# Mutating a minibinder against a Streptomyces bacteriocin

The target is a lactococcin 972 family bacteriocin from Streptomyces.

Target sequence: MGCGGDQDGRFDLYAAGLHGASGGNWCYGYNLTTDGKYCYSNYYHSTKDHHSTVKIAGGSNTGYAFAGQTSYANRTAGAAYTCETFYSLDE

Starting binder sequence: EEEEVEIEIEIEIHLEDGRTITIPITARARSSSSSGSKRKKKRRLRITLTGPLTKEKILEAVQRMEEEAESEEEVEALDEAIIQFLKAAEELMS

Predicted structure:
Amino acid sequence: MGCGGDQDGRFDLYAAGLHGASGGNWCYGYNLTTDGKYCYSNYYHSTKDHHSTVKIAGGSNTGYAFAGQTSYANRTAGAAYTCETFYSLDE
Amino acid sequence: EEEEVEIEIEIEIHLEDGRTITIPITARARSSSSSGSKRKKKRRLRITLTGPLTKEKILEAVQRMEEEAESEEEVEALDEAIIQFLKAAEELMS
Repeated sequence: MGCGGDQDGRFDLYAAGLHGASGGNWCYGYNLTTDGKYCYSNYYHSTKDHHSTVKIAGGSNTGYAFAGQTSYANRTAGAAYTCETFYSLDE
Repeated sequence: EEEEVEIEIEIEIHLEDGRTITIPITARARSSSSSGSKRKKKRRLRITLTGPLTKEKILEAVQRMEEEAESEEEVEALDEAIIQFLKAAEELMS
């Protein structure tokens, strides 16, 4: 339900976005700790199938979901890598 | 030709109680070439944080460090520098 934010009991830094996107809701960002950068892209659409993707440190991960469910994509890499997040409707 | 880049990072934190804390970090990146010559380049990055020390300001400093990288080798070296900074920042905020 919630998007992004601090994890319980840990010192971490985060950047997060949550907003309407193409008729659905897109929750994305990263958490940064001494373990590295956790990059995520989660997308919900009530009427269209969809997917979301993260790219970090030369690798990627994509999650797929049917309409009415949330797709989840995440990948952890080193702290200095850039977290790129995407979503798409499957039409 | 072999090239070594040294990035000297100095993070200076001016706390509200009047203390100034300086965190010096050195990141070193090395690349190789077929040449036998060695080259050494040195860059400096100075970051100043003022006012209440917050997670948002620490993240801004980290992002500034990320922007300094000009190669994959430098990204890997800065990863270690960022981890060192996060450990120091956690201690200051605890």

All structures and binding effects here are predicted by computation, not measured.

## 1. E76K+D79M

Does predicted binding rise after E76K+D79M? No, it falls sharply, and the candidate has no reliable pose. In the binder's second helix, Glu76 only grazes the target's Tyr81, while Asp79 rests on target Gly78 and hydrogen bonds to the backbone of target Ala79. Methionine is a poor substitute for that polar contact, though the charge reversal at 76 may also matter.

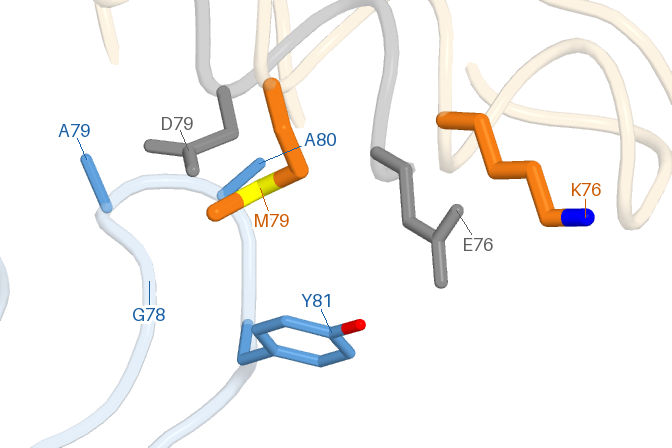
E76K+D79M laid onto the parent's pose near target Gly78 to Tyr81, with old side chains gray, new ones orange and target residues blue. Throughout, dashed lines are the polar contacts of just the one model drawn; the text follows the consensus of the predictions, so the two can differ.

## 2. D79E+A89E

Should we expect D79E+A89E to bind worse than the parent sequence? Yes, far worse, with no dependable placement. Glutamate keeps the charge at binder position 79 but adds a carbon, possibly overshooting the target backbone. Further along the second helix, A89E puts a charge where a small methyl group meets the target's Phe11. Either could be responsible.

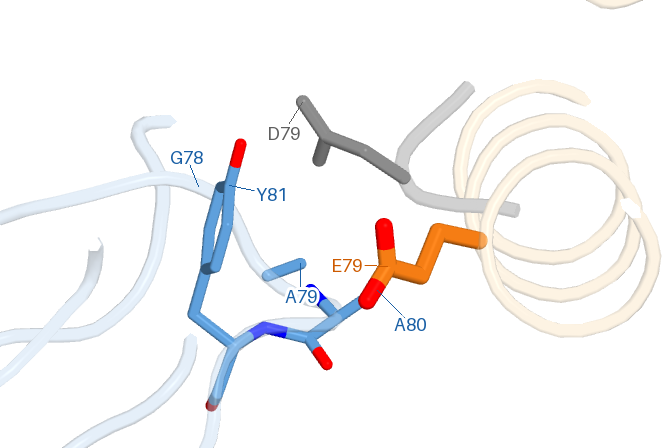
D79E overlaid on the parent's pose beside target Gly78, Ala79, Ala80 and Tyr81.

## 3. K55L+E66M

What is the predicted verdict on K55L+E66M: tighter, looser or the same? Much looser, and the model cannot settle on a complex. In the binder's first helix, Lys55 forms a salt bridge with target Asp6, hydrogen bonds to the Asp12 backbone and lies against Phe11 and Leu13. Binder Glu66 pairs with target Lys37 and touches Ala80. The hydrophobic replacements could preserve some packing, but neither can form a salt bridge.

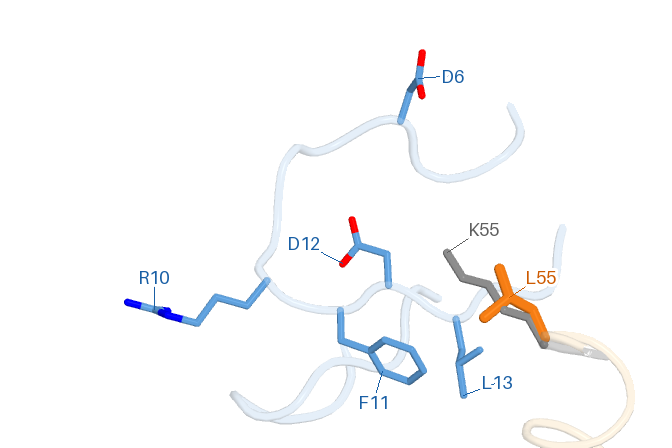
K55L with target Asp6, Arg10, Phe11, Asp12 and Leu13.

## 4. D79N+K87R

Does D79N+K87R retain, exceed or fall short of the parent's predicted binding? It exceeds it. Binder Asn79 keeps the contacts with target Gly78 and the Ala79 backbone, adds a hydrogen bond to the Ala80 backbone, and nestles against Ala80 and Tyr81. An amide can donate as well as accept hydrogen bonds, which plausibly suits this loop.

On the same helix, binder Arg87 only brushes target Thr34, where lysine sat firmly. The contacts point toward Asn79, although the mutations are not tested separately. Both are carried forward.

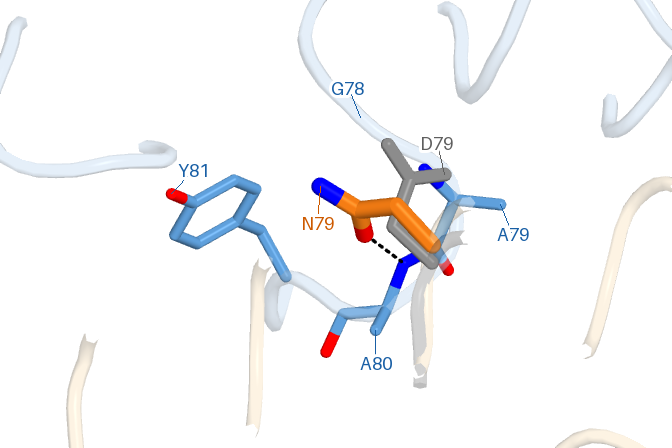
D79N beside target Gly78, Ala79, Ala80 and Tyr81.

## 5. A27G+L59D

Does A27G+L59D leave predicted binding unchanged? No, it drops steeply, and no trustworthy pose emerges. Leu59, in the binder's first helix, lies against the target's Leu13 and Tyr30, a greasy surface where burying aspartate would probably be costly. Binder Ala27 makes no lasting target contact, but glycine could loosen the second strand, where it sits.

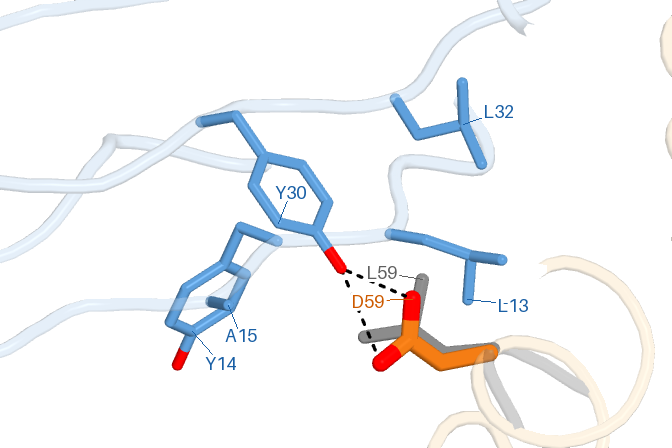
L59D among target Leu13, Tyr14, Ala15, Tyr30 and Leu32.

## 6. N79I+M93W

Is binding predicted to rise after N79I+M93W? No, it falls a long way, leaving the pose uncertain. Isoleucine cannot reproduce the side-chain hydrogen bonds of binder Asn79 with the backbone of target Ala79 and Ala80. At the end of the second helix, binder Met93 leans on target Phe11, and a large, rigid tryptophan may fit less readily.

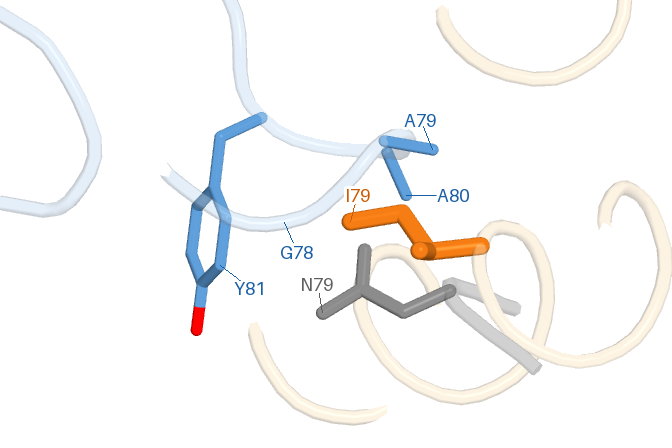
N79I placed on the parent's pose next to target Gly78 to Tyr81.

## 7. E66L+N79V

Should E66L+N79V bind worse than the parent sequence in the model? Yes, much worse, with no convincing complex. Leucine removes the charge that pairs binder Glu66 with target Lys37, and valine removes the amide that binder Asn79 offers the target's loop. Both helices give up polar contacts, so the blame cannot be divided.

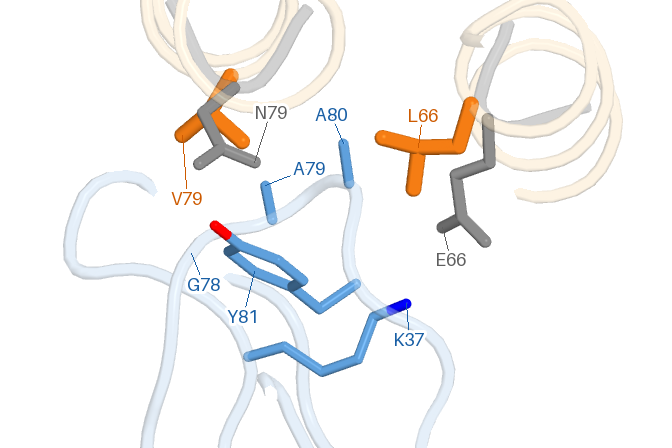
E66L+N79V overlaid on the parent's pose with target Lys37 and Gly78 to Tyr81.

## 8. E66M+N79W

Is E66M+N79W expected to bind more tightly, more loosely or about the same? Far more loosely, and its placement is unreliable. The binder again loses its partner for target Lys37. Tryptophan at binder position 79 does have a hydrogen bond donor, but on a bulky ring that is unlikely to reach the target backbone as asparagine does.

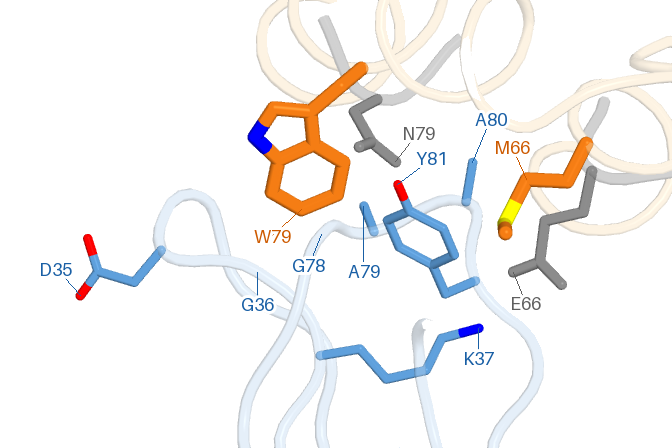
E66M+N79W laid onto the parent's pose near target Asp35 to Lys37 and Gly78 to Tyr81.

## 9. I58K+I83T

Does I58K+I83T match, beat or trail the parent's computed binding? It trails badly, with no credible pose. Ile58 in the binder's first helix covers target Leu13, and Ile83 in the second rests on target Thr34. Lysine brings charge to a hydrophobic contact, while threonine is smaller and more polar than isoleucine. Both plausibly weaken the packing.

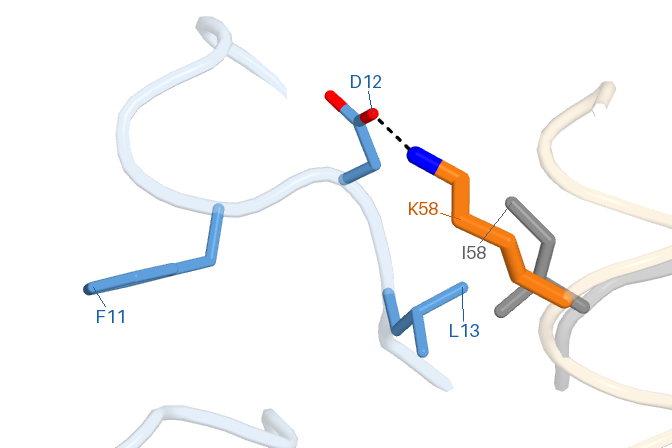
I58K beside target Phe11, Asp12 and Leu13.

## 10. L86E+R87I

Does predicted binding stay the same with L86E+R87I? No, it goes down heavily, and the model finds no secure arrangement. Leu86, in the binder's second helix, fits against the target's Leu13, Leu32 and Thr33, whereas its neighbor Arg87 hardly reaches target Thr34. A carboxylate among those leucines is the likelier problem, though R87I is not tested alone.

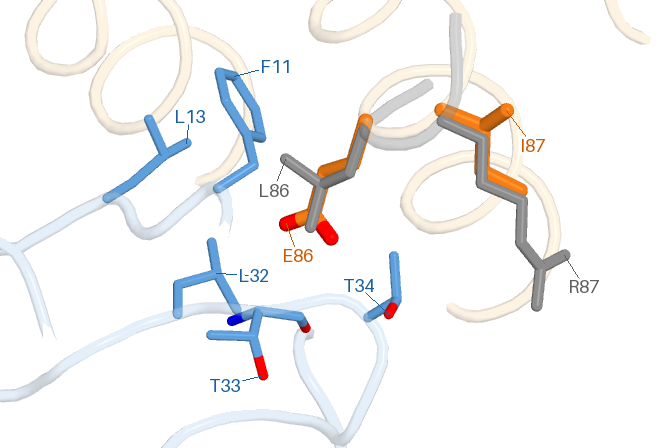
L86E+R87I on the parent's pose with target Phe11, Leu13, Leu32, Thr33 and Thr34.

## 11. K55R+L86F

Does K55R+L86F raise predicted binding? No, it lowers it greatly, and the pose is unresolved. Arginine keeps the charge with which binder Lys55 meets target Asp6, but changes the shape lying against Phe11 and Leu13. Phenylalanine keeps binder position 86 hydrophobic, but may crowd target Leu13, Leu32 and Thr33. Preserving the chemical class is apparently not enough for at least one of these sites.

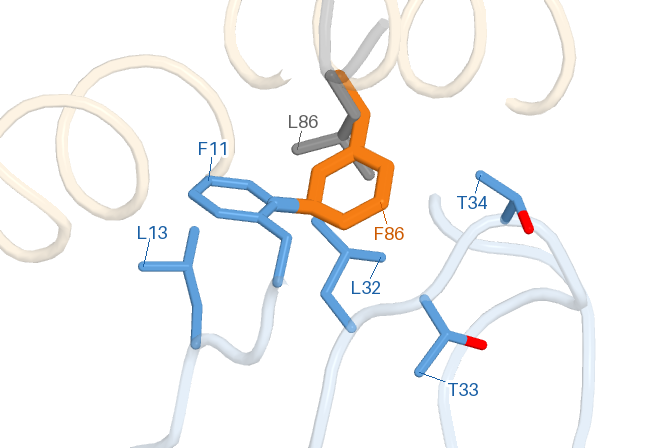
L86F among target Phe11, Leu13, Leu32, Thr33 and Thr34.

## 12. T48Q+V62A

Should we expect T48Q+V62A to bind worse than the parent sequence? No, it is predicted to bind better. Position 48, in the binder's third strand, has no persistent target contact before or after. In the first helix, Ala62 only skims target Leu32, which valine pressed against.

Elsewhere, binder Glu66 gains a hydrogen bond to target Thr82, while binder Glu72 stops packing against target Tyr81. The smaller alanine might let the helix settle differently, but the contacts do not clearly explain the gain. Both mutations join the parent sequence.

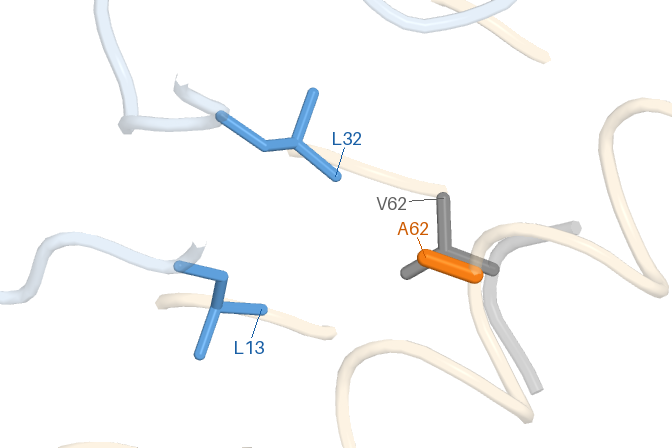
V62A facing target Leu13 and Leu32.

## 13. P52E+E90Q

How does the model judge P52E+E90Q: tighter, looser or the same? Looser. Binder position 52 lies in a loop, without regular target contact as either residue, and Gln90 in the second helix meets target Phe11 as glutamate did. Nearby, however, binder Leu86 loses its packing on target Leu13, and binder Ala89 its packing on Phe11. Removing a rigid proline or a charge may shift the helices, but the cause is unclear.

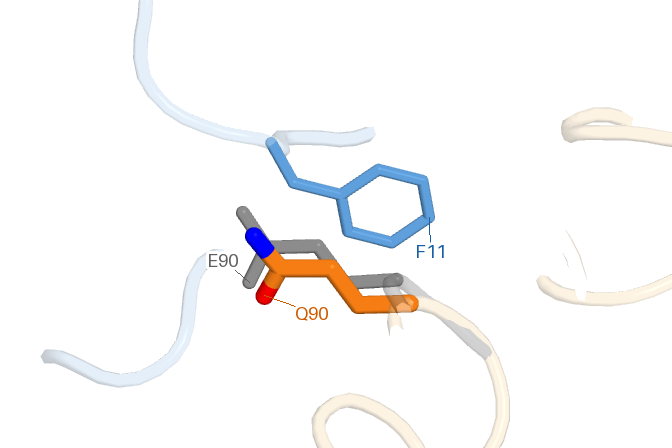
E90Q next to target Phe11.

## 14. N79I+I83L

Does N79I+I83L retain, exceed or fall short of the parent's modelled binding? It falls far short, with no reliable placement. Leucine is a modest change of shape for binder Ile83, which sits on target Thr34. Isoleucine at binder position 79 again removes the amide that bonds to the target backbone. Its presence in two poorly rated candidates makes N79I the stronger suspect, without proving it.

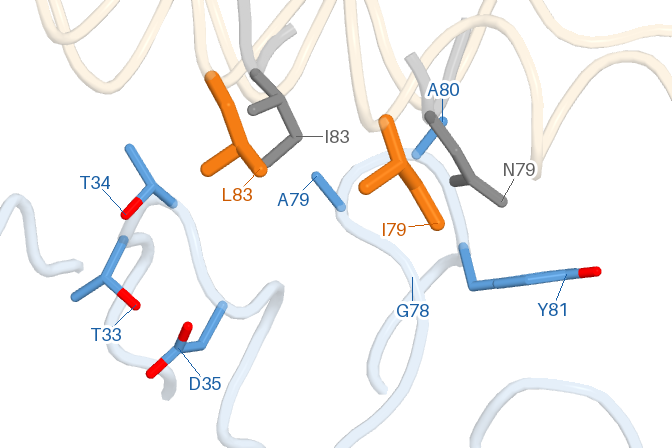
N79I+I83L overlaid on the parent's pose near target Thr33 to Asp35 and Gly78 to Tyr81.

## 15. I58F+E72A

Does I58F+E72A leave computed binding unchanged? No, it goes up. Binder Phe58 still covers target Leu13, now with a broader hydrophobic side chain. In the second helix, Ala72 gives up glutamate's hydrogen bond to target Tyr81 and has no sustained contact, so that bond appears dispensable.

Binder Lys55 also gains a salt bridge and a backbone hydrogen bond with target Asp12, and binder Leu59 reaches target Tyr14. This suggests a better seating of the first helix, although neither mutation can be credited alone. Both are kept in the parent sequence.

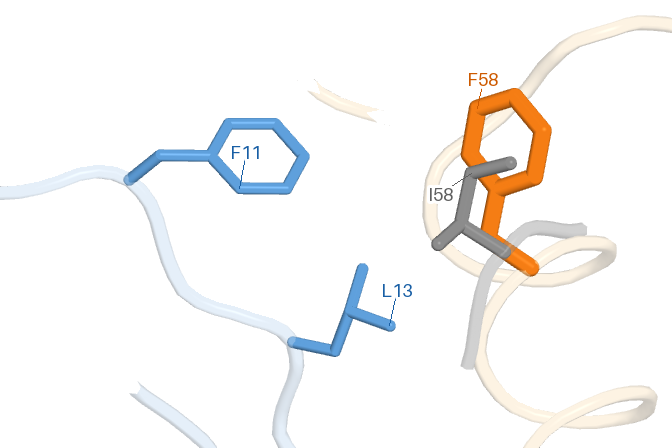
I58F beside target Phe11 and Leu13.

## 16. I83S+E90F

Does predicted binding rise with I83S+E90F? No, it falls steeply, and no dependable complex forms in the model. Serine removes most of the side chain that binder Ile83 sets against target Thr34. Phenylalanine at binder position 90 could in principle stack with target Phe11, but any such benefit fails to rescue the pair, and the ring may itself fit poorly.

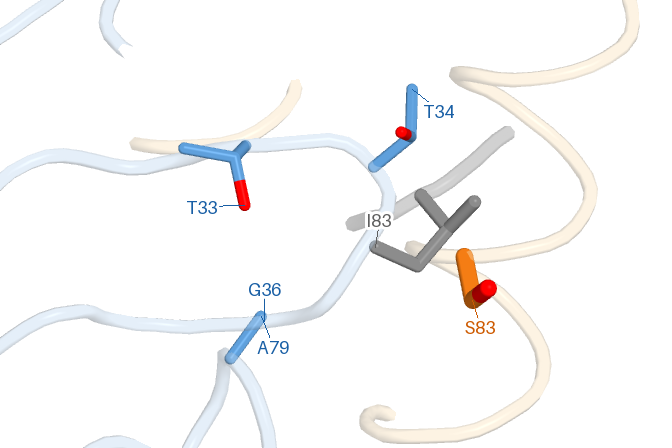
I83S near target Thr33, Thr34, Gly36 and Ala79.

## 17. L59Y+F85V

Is L59Y+F85V expected to bind worse than the parent sequence? Yes, far worse, and its pose is doubtful. Binder Leu59 now touches target Leu13, Tyr14, Ala15 and Tyr30, a site that may be too snug for tyrosine. Binder Phe85, in the second helix, only grazes target Leu13, though shrinking it could disturb the binder's own packing.

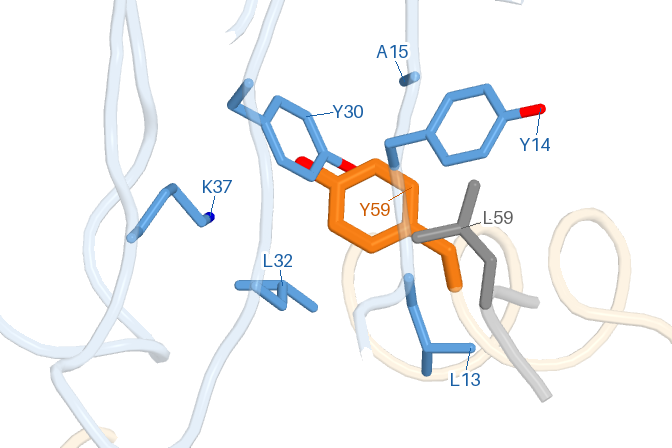
L59Y laid onto the parent's pose among target Leu13, Tyr14, Ala15, Tyr30, Leu32 and Lys37.

## 18. L59G+L86F

What is the computed verdict on L59G+L86F: tighter, looser or the same? Much looser, with no settled pose. Both binder leucines contact target Leu13. Glycine strips away the side chain at 59 and tends to destabilize helices, while phenylalanine adds bulk at 86, by target Leu32 and Thr33. Taking volume from one site evidently does not pay for adding it at the other.

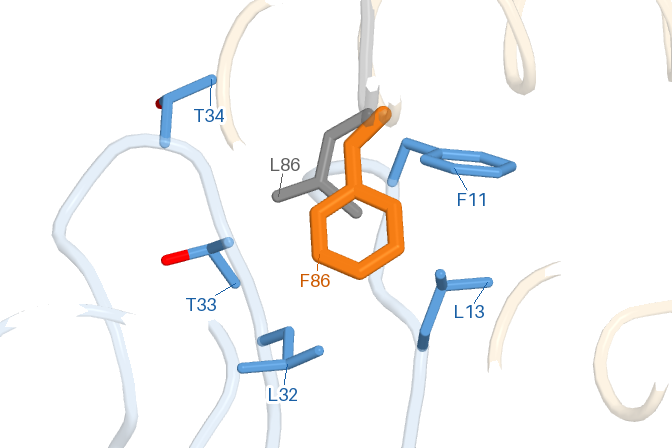
L86F on the parent's pose with target Phe11, Leu13, Leu32, Thr33 and Thr34.

## 19. E66M+I82V

Does E66M+I82V match, beat or fall short of the parent's predicted binding? It falls short. Binder Met66 still touches target Ala80 but loses the salt bridge to Lys37 and the hydrogen bond to Thr82. In the binder's second helix, the shorter Val82 keeps target Ala79 but no longer reaches Ala80. Either loss could account for the decline. Because a pose survives here, E66M alone probably does not explain the collapse of candidates 3 and 8.

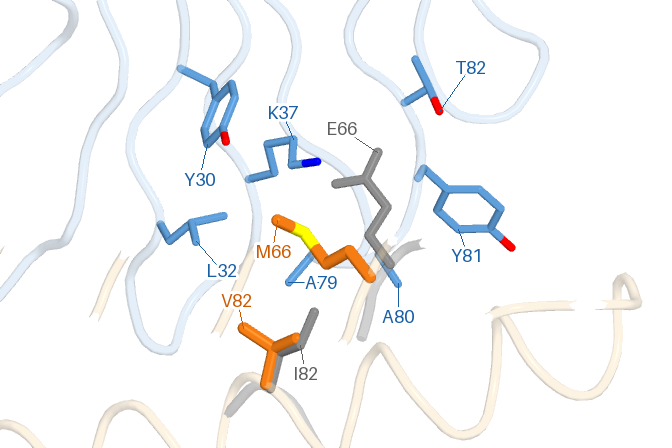
E66M+I82V with target Tyr30, Leu32, Lys37 and Ala79 to Thr82.

## What this target wants from a binder

The best design is candidate 15, which carries T48Q+I58F+V62A+E72A+D79N+K87R. It is predicted to bind far better than the starting binder, with a confidently modelled interface.

Final binder sequence: EEEEVEIEIEIEIHLEDGRTITIPITARARSSSSSGSKRKKKRRLRIQLTGPLTKEKFLEAAQRMEEEAESAEEVEALNEAIIQFLRAAEELMS

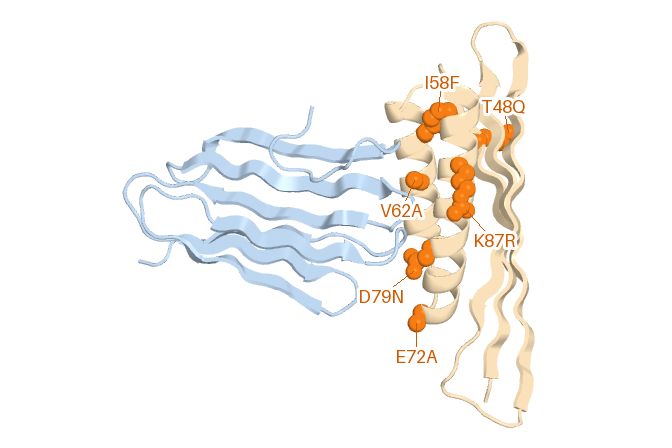
The final complex, with the target pale blue, the binder pale orange and side chains that differ from the start as orange spheres.

The predictions favor well-fitted hydrophobic side chains over the target's Leu13, Tyr30 and Leu32: phenylalanine at binder position 58 and leucine at 59 and 86, with alanine accommodated at 62. Along the second helix, binder Val75 and Ile82 cover the target loop around Ala80, Ile83 meets target Thr34, and Ala89, Glu90 and Met93 gather around target Phe11.

Around this packing, the predictions favor specific polar partners. Binder Lys55 pairs with target Asp12, Gln63 bonds to target Tyr30, and Glu66 engages target Lys37 and Thr82. At binder position 79, a short amide suits the backbone of target Ala79 and Ala80.

They argue against charges at binder positions 58, 59 and 86, aromatic rings or lost bulk in place of the two leucines, smaller polar residues at 83, and hydrophobic replacements at 55, 66 and 79. Since every candidate changes two residues, these preferences are inferences from pairs of mutations.